Q: The target is tRNA(adenine(34)) deaminase from the Bacteroidota/Chlorobiota group.

Target sequence: MTDDDVMMHRCEALGREAAAKGEAPVGAVIVQNGIIISEAQEASKSKQDITCHAEIEAIRLATQKLHNRILSDCELYTTHEPCVMCSYVIRFHRIRRVVYKNASEYLGGDTSSMPVLTTGEVPAHWSKPPVVERWDDAGG

Starting binder sequence: SEEEQLEELAEAFIDRFRDFVRENSGGGDSDFEEEEEVVQAFKAALAAMVNFSKDSSSSDVIEDFKAILRFFAKRFKGSGSPLLALLLAL

In silico complex, binder last:
Amino acid sequence: MTDDDVMMHRCEALGREAAAKGEAPVGAVIVQNGIIISEAQEASKSKQDITCHAEIEAIRLATQKLHNRILSDCELYTTHEPCVMCSYVIRFHRIRRVVYKNASEYLGGDTSSMPVLTTGEVPAHWSKPPVVERWDDAGG
Amino acid sequence: SEEEQLEELAEAFIDRFRDFVRENSGGGDSDFEEEEEVVQAFKAALAAMVNFSKDSSSSDVIEDFKAILRFFAKRFKGSGSPLLALLLAL
Repeated sequence: MTDDDVMMHRCEALGREAAAKGEAPVGAVIVQNGIIISEAQEASKSKQDITCHAEIEAIRLATQKLHNRILSDCELYTTHEPCVMCSYVIRFHRIRRVVYKNASEYLGGDTSSMPVLTTGEVPAHWSKPPVVERWDDAGG
Repeated sequence: SEEEQLEELAEAFIDRFRDFVRENSGGGDSDFEEEEEVVQAFKAALAAMVNFSKDSSSSDVIEDFKAILRFFAKRFKGSGSPLLALLLAL
């Protein structure tokens, strides 16, 4: 079992917990140097705030824990392809690598016609896009 | 405040975008539903921008807003003149 497998299985567990509470089944973790520094679940319904996707919650916790808004040595794992909103936040915080399992059906930031997560067509003050990988369970 | 100005611009853009879709659709309800999902994605992206840009420079925030607007404008049949006019006004 690879490190990516361990991290994604943790995201999946968080997503199941979110679903049990009536949220979308999304979980995310932020990893620095192989260590999980934050974990989060989808909370947009319970907090009545559309910015409270699992990815953004994990980023908020990571910036608080590290006392740093720049997460350029961090990796984000999430059960679901980041949407346009989350893609903007990921790039805002300069996360170096994103791993997701399930592609978005419609407006994903990697696979859709609006690839905010990966595009180089951005203002000059944006960093380079993260490395983006889709996790392939069951051996690939 | 800068946050209030961005929210007002976002609402103005959304209103004009919905008008543009109504004026340029063939009357198909499925086209309107797909456009509404894109409007919700745009609103979500702007909400995140407002939330996370509080310590950013004003010029960086405006450039980010314009970049997001361009992504949405390019998505819809090139930039119809109402959408282009809104972008240029910023």

A: Every structure and outcome here comes from a computer prediction, and none from a laboratory measurement.

Q: What does p.Phe72His do in the binder's third helix?

A: Computed binding goes down sharply. Phe72 rests against the target's Val84 and Met114, and with histidine there the binder cannot be placed reliably. A polar ring probably suits this greasy patch poorly. The starting design remains the parent, the one on which replacements are made.

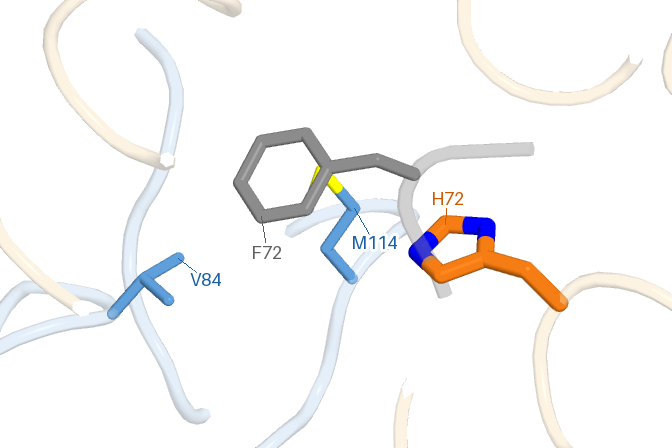
The p.Phe72His design is laid onto the parent's pose by target Val84 and Met114, with the old side chain gray, the new one orange and target residues blue. Throughout, dashed lines are the polar contacts of just the one model drawn; the text counts only contacts that most of the models share.

Q: What about p.Glu37Lys/p.Ala47Met/p.Phe72Tyr?

A: This design is far inferior by the score and is dropped. In the parent, Glu37 and Ala47 of helix 2 meet the target's Tyr106 and Ile50. No trustworthy complex emerges after the change. Tyrosine's hydroxyl may be unwelcome at position 72, but any of the three could be responsible.

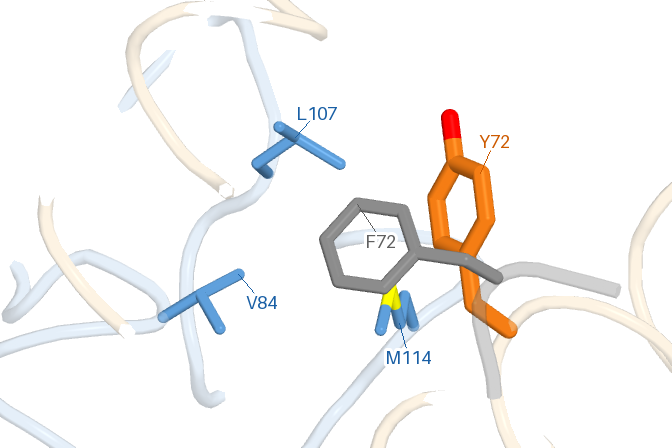
The p.Phe72Tyr replacement appears with target Val84, Leu107 and Met114.

Q: And p.Phe71Gln, next door in helix 3?

A: It is predicted to be helpful, and this design becomes the parent. Glutamine keeps the ring's contacts with target Val116 and Thr119, while binder Ala41 and Ile68 now reach target Leu107 and Val116, respectively. A slimmer side chain may let its neighbours settle closer.

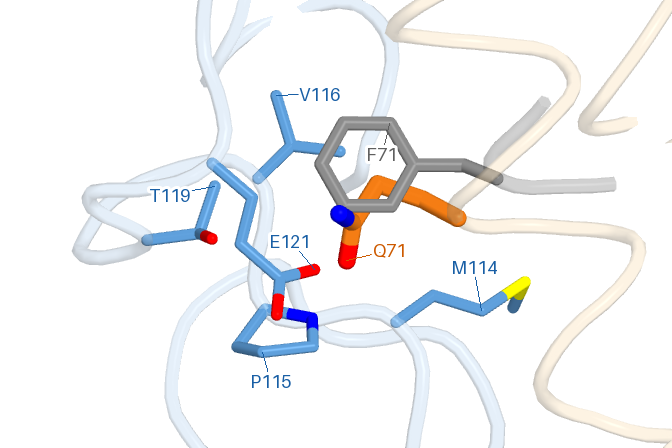
Target Met114, Pro115, Val116, Thr119 and Glu121 are drawn around p.Phe71Gln.

Q: How does p.Asp55Leu fare, in the loop between helices 2 and 3?

A: By the model, it is much less likely to bind, so the parent stays. Leucine touches target Arg69 and Phe92 but cannot form aspartate's salt bridge to Arg69. Binder Phe52 also loses target Arg60, and binder Asp60 loses its hydrogen bond to target His125. The nonpolar contact apparently fails to cover these losses.

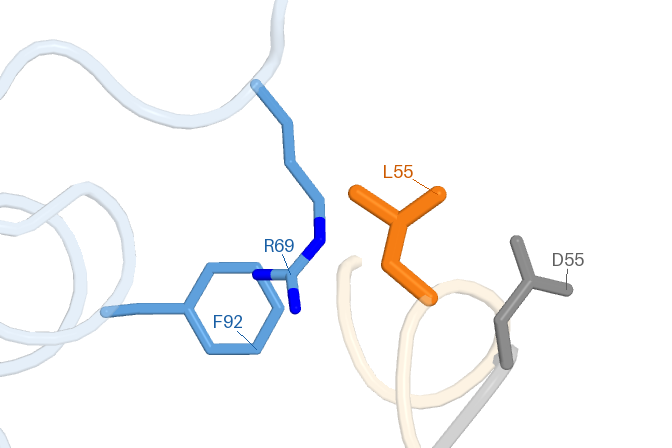
The p.Asp55Leu replacement is shown beside target Arg69 and Phe92.

Q: And p.Asp55Gln?

A: Computed binding goes down, and aspartate is retained. Glutamine lies against target Phe92 but, being neutral, also gives up the salt bridge. Binder Val38 takes over from Ala41 at target Leu107, and binder Asp60 again loses its hydrogen bond. In this parent, the charge seems useful.

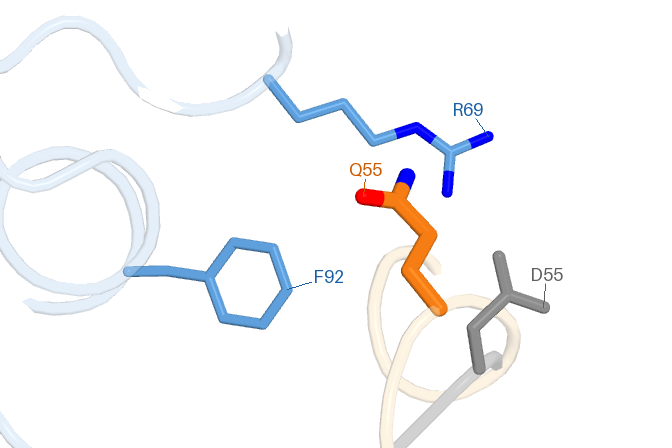
Target Arg69 and Phe92 accompany p.Asp55Gln.

Q: What comes of p.Glu34Ser/p.Glu35Asp/p.Asp64Ser/p.Arg75Glu, across helices 2 and 3?

A: The set is predicted to be very harmful and is discarded, with no dependable placement of the binder. The parent's Asp64 hydrogen-bonds to target Tyr88, His125 and Trp126, a network that the shorter, uncharged serine probably cannot sustain. However, binder Glu34 and Arg75 also bond to target Tyr106, which binder Glu35 grazes, so the cause is not isolated.

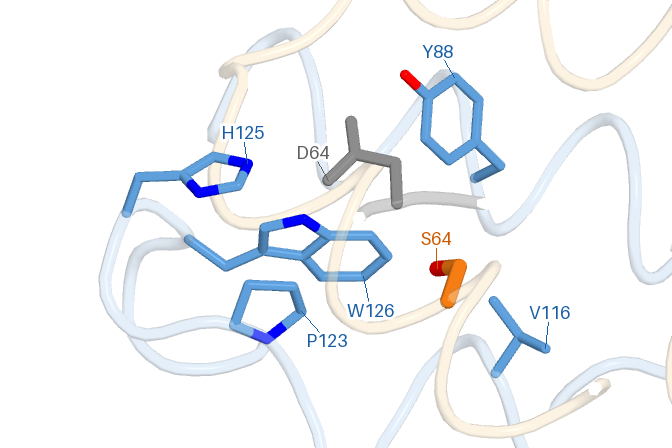
The design carrying p.Asp64Ser is laid onto the parent's pose by target Tyr88, Val116, Pro123, His125 and Trp126.

Q: How about p.Glu2Ile/p.Val38Leu/p.Ala67Trp?

A: This design is superior by the score and takes over as parent. In helix 3, Ala67 reaches only target Pro123. Tryptophan also spreads over target Val116, Thr119, Glu121, Val122 and Trp126, and hydrogen-bonds to the Glu121 backbone. In helix 2, Leu38 sits more fully against target Leu107, while position 2 in helix 1 has no lasting contact either way.

The binder's loop gains contact with target Arg69 and Phe92, though its Ala41 and Ile68 contacts and Glu34 backbone hydrogen bond disappear. The large ring filling open surface is a plausible explanation, but it is not tested alone.

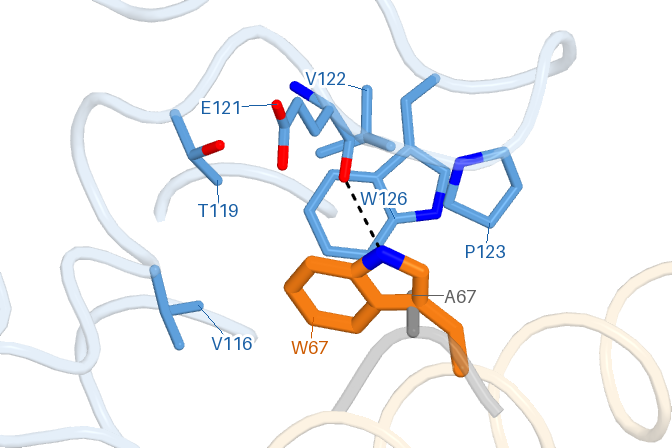
The p.Ala67Trp replacement is drawn among target Val116, Thr119, Glu121, Val122, Pro123 and Trp126.

Q: What happens with p.Ala47Ser/p.Asp60Trp/p.Glu63Tyr/p.Phe72Tyr?

A: Computed binding falls steeply, and the parent stands. Its Asp60 and Glu63 in helix 3 lie against target His125, with Glu63 also hydrogen-bonding there, and its Ala47 skims target Ile50 and Thr51. The new complex is too uncertain to read. Crowding by the added rings and a hydroxyl at position 72 are both possible causes.

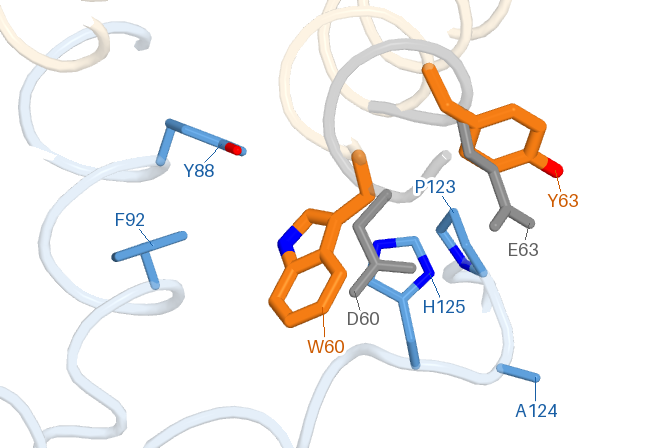
The p.Asp60Trp/p.Glu63Tyr replacements appear with target Tyr88, Phe92, Pro123, Ala124 and His125.

Q: And p.Glu34Ser/p.Asn51Thr/p.Phe52Met/p.Lys74Met?

A: The design is inferior by the score and is not kept. At the end of helix 2, Thr51 lacks asparagine's hydrogen bond to target Arg60. Binder Met52 keeps target Phe92 and His93 and adds Tyr88, but gives up the ring's contacts with Ile56 and Val89. Binder Ala44 also leaves target Ile50. Binder positions 34 and 74 have little or no contact in this parent, so 51 and 52 are the likelier sources.

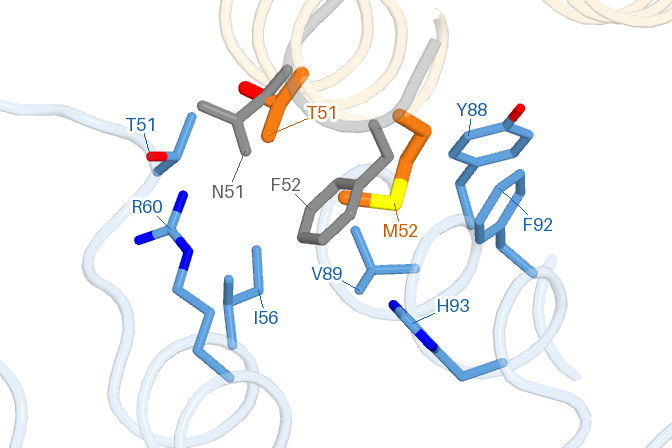
Target residues including Ile56, Arg60, Val89, Phe92 and His93 surround p.Asn51Thr/p.Phe52Met.

Q: What does p.Glu34Arg/p.Met49Leu/p.Asp55Leu/p.Asp60His do?

A: Computed binding goes up, and all four pass into the new parent. Binder Arg34 now leans on target Tyr106, while Leu49 and His60 preserve contacts with target Tyr88 and His125. Binder Leu55 stays against target Arg69 and Phe92 without the salt bridge, and binder Glu63 and Trp67 shed some contacts.

The contacts do not readily explain the gain. Still, p.Asp55Leu is predicted to be very harmful alone in an earlier parent, so either its cost depends on its surroundings or the other replacements outweigh it.

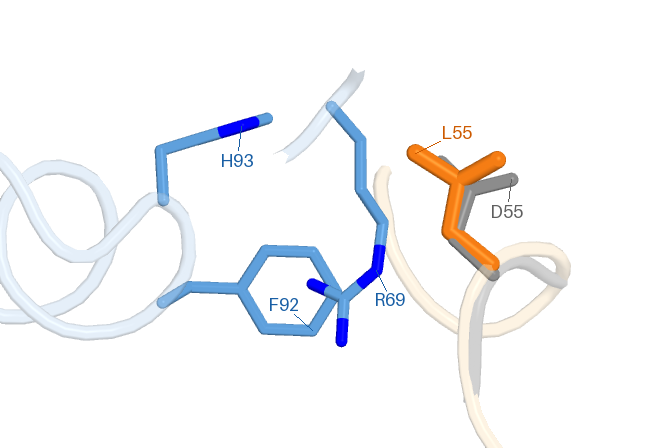
The p.Asp55Leu replacement is seen with target Arg69, Phe92 and His93.

Q: What about p.Leu49Arg in helix 2?

A: The model makes this design far less likely to bind, and leucine stays. Arginine keeps the contact with target Tyr88, adds a hydrogen bond to it and reaches Phe92, while binder Arg75 gains target Leu107. Yet binder Glu37, Ala44 and Phe52 lose target Tyr106, Met85 and Ile56, respectively. Accommodating a long, charged side chain seems to unsettle the rest of the helix.

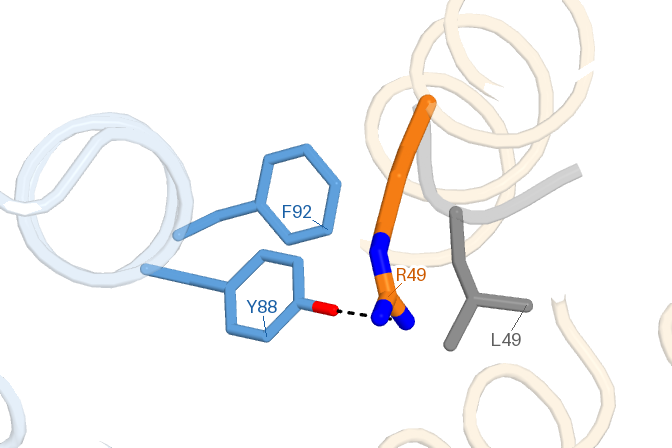
The parent is laid onto the p.Leu49Arg pose beside target Tyr88 and Phe92.

Q: How does p.Phe72His behave in the current parent?

A: It is again predicted to be very harmful and is rejected. Phenylalanine still meets target Val84 and Met114, and histidine again leaves the binder's position uncertain. The intervening replacements do not rescue it.

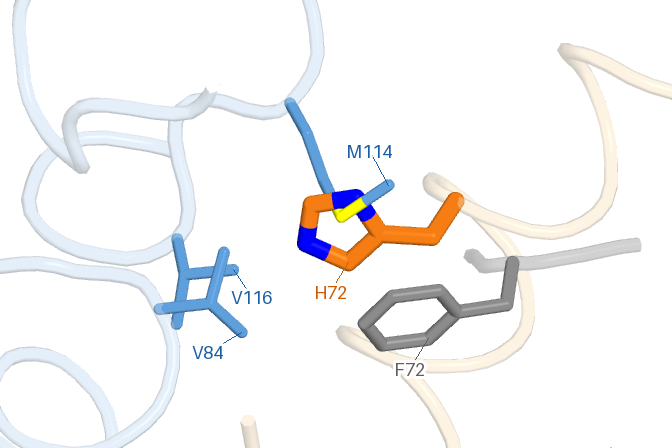
The p.Phe72His design is overlaid on the parent's pose with target Val84, Met114 and Val116.

Q: And p.Phe72Leu?

A: This one is predicted to be harmless, about level with the parent, which keeps Phe72. Leucine makes no persistent target contact, and binder Gln71 loses target Met114. The ring's contacts therefore look dispensable, which suggests that histidine's problem is its polarity.

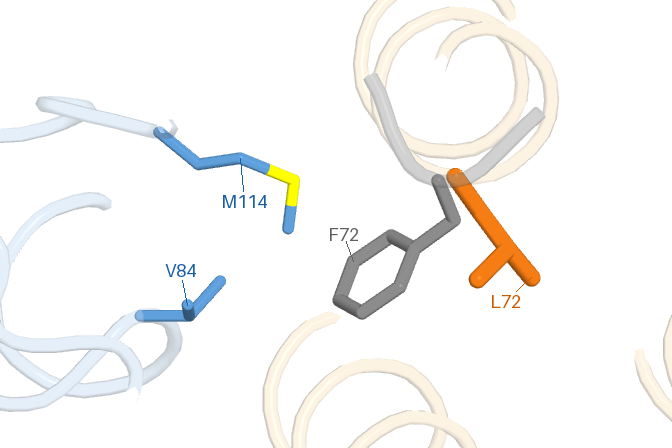
Target Val84 and Met114 are shown with p.Phe72Leu.

Q: What is the effect of p.Ala44Gly in helix 2?

A: The design is more likely to bind, by the model, and becomes the parent. Alanine's methyl rests on target Ile50 and Met85, which glycine only brushes. Binder Ala48 also loses target Met85, while binder Arg75 gains a hydrogen bond to target Tyr106. Glycine usually destabilizes helices, and the contacts offer no clear explanation, though removing the methyl might let the binder seat differently.

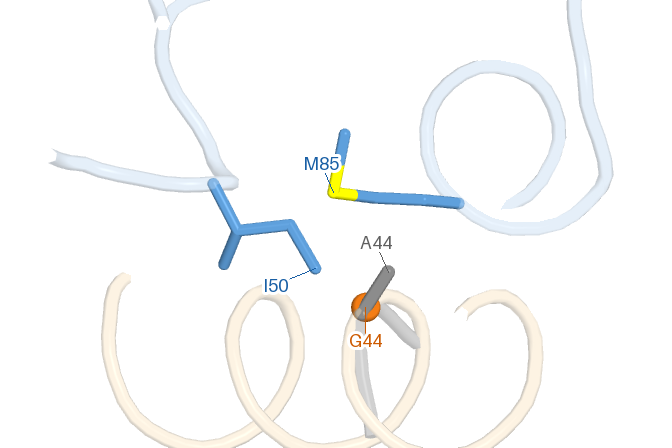
The p.Ala44Gly replacement appears next to target Ile50 and Met85.

Q: With that parent, what does p.Leu49Arg do?

A: Computed binding drops a long way, so it is not adopted. This time the binder shifts, and arginine finds no stable partner in place of leucine's contact with target Tyr88. Binder Glu37 and Phe52 again lose target Tyr106 and Ile56, and binder Asn51 loses its hydrogen bond to target Arg60. Both attempts suggest that arginine disturbs the seating of helix 2.

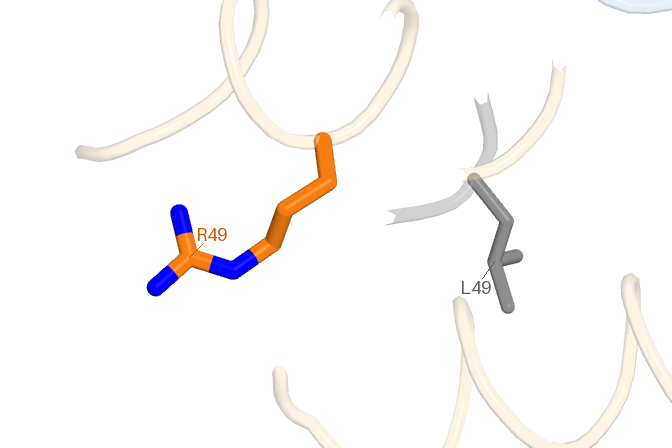
The parent is laid onto the p.Leu49Arg pose, with no target residue near enough to draw.

Q: And p.Asn51His, further along that helix?

A: It is inferior by the score, and asparagine stays. Histidine retains the hydrogen bond to target Arg60 and also lies against it, but binder Phe52 loses its own contact with that arginine. The bulkier side chain may compete with its neighbour.

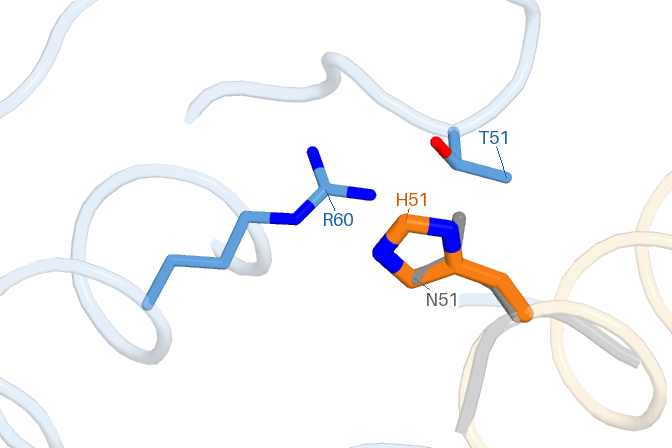
Target Thr51 and Arg60 are drawn with p.Asn51His.

Q: Which design is best overall?

A: It is the parent that results from p.Ala44Gly, far superior to the start by the score and with a confidently predicted interface. It carries p.Glu2Ile/p.Glu34Arg/p.Val38Leu/p.Ala44Gly/p.Met49Leu/p.Asp55Leu/p.Asp60His/p.Ala67Trp/p.Phe71Gln.

Its sequence is: SIEEQLEELAEAFIDRFRDFVRENSGGGDSDFEREEELVQAFKGALAALVNFSKLSSSSHVIEDFKWILRQFAKRFKGSGSPLLALLLAL

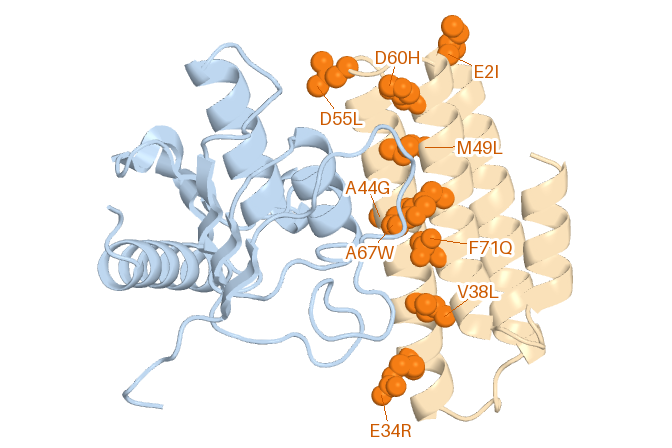
The whole final complex shows the target in pale blue, the binder in pale orange and side chains that differ from the start as orange spheres.

Q: What does this target want from a binder?

A: The predictions favor nonpolar contacts along helices 2 and 3, supported by well-placed hydrogen bonds. On helix 2, that means leucine at 38 for target Leu107, leucine or methionine at 49 for target Tyr88, asparagine at 51 for target Arg60, and phenylalanine at 52 among target Ile56, Val89, Phe92 and His93. On helix 3, it means aspartate at 64 for target Tyr88, His125 and Trp126, tryptophan at 67 for the surface around target Pro123, and phenylalanine or leucine at 72. Long, charged side chains at binder positions 34, 37 and 75 meet target Tyr106. Of these positions, only 49, 51 and 72 are changed alone, so the other preferences are less certain.

Single replacements also favor glycine over alanine at binder position 44 and glutamine over phenylalanine at 71. Position 55 appears to depend on context, with aspartate preferred in an early parent and leucine present in the best design. The predictions argue against arginine at 49, histidine at 51 or 72 and, more tentatively, tyrosine at 72 or disruption of the binder's Asp64 network.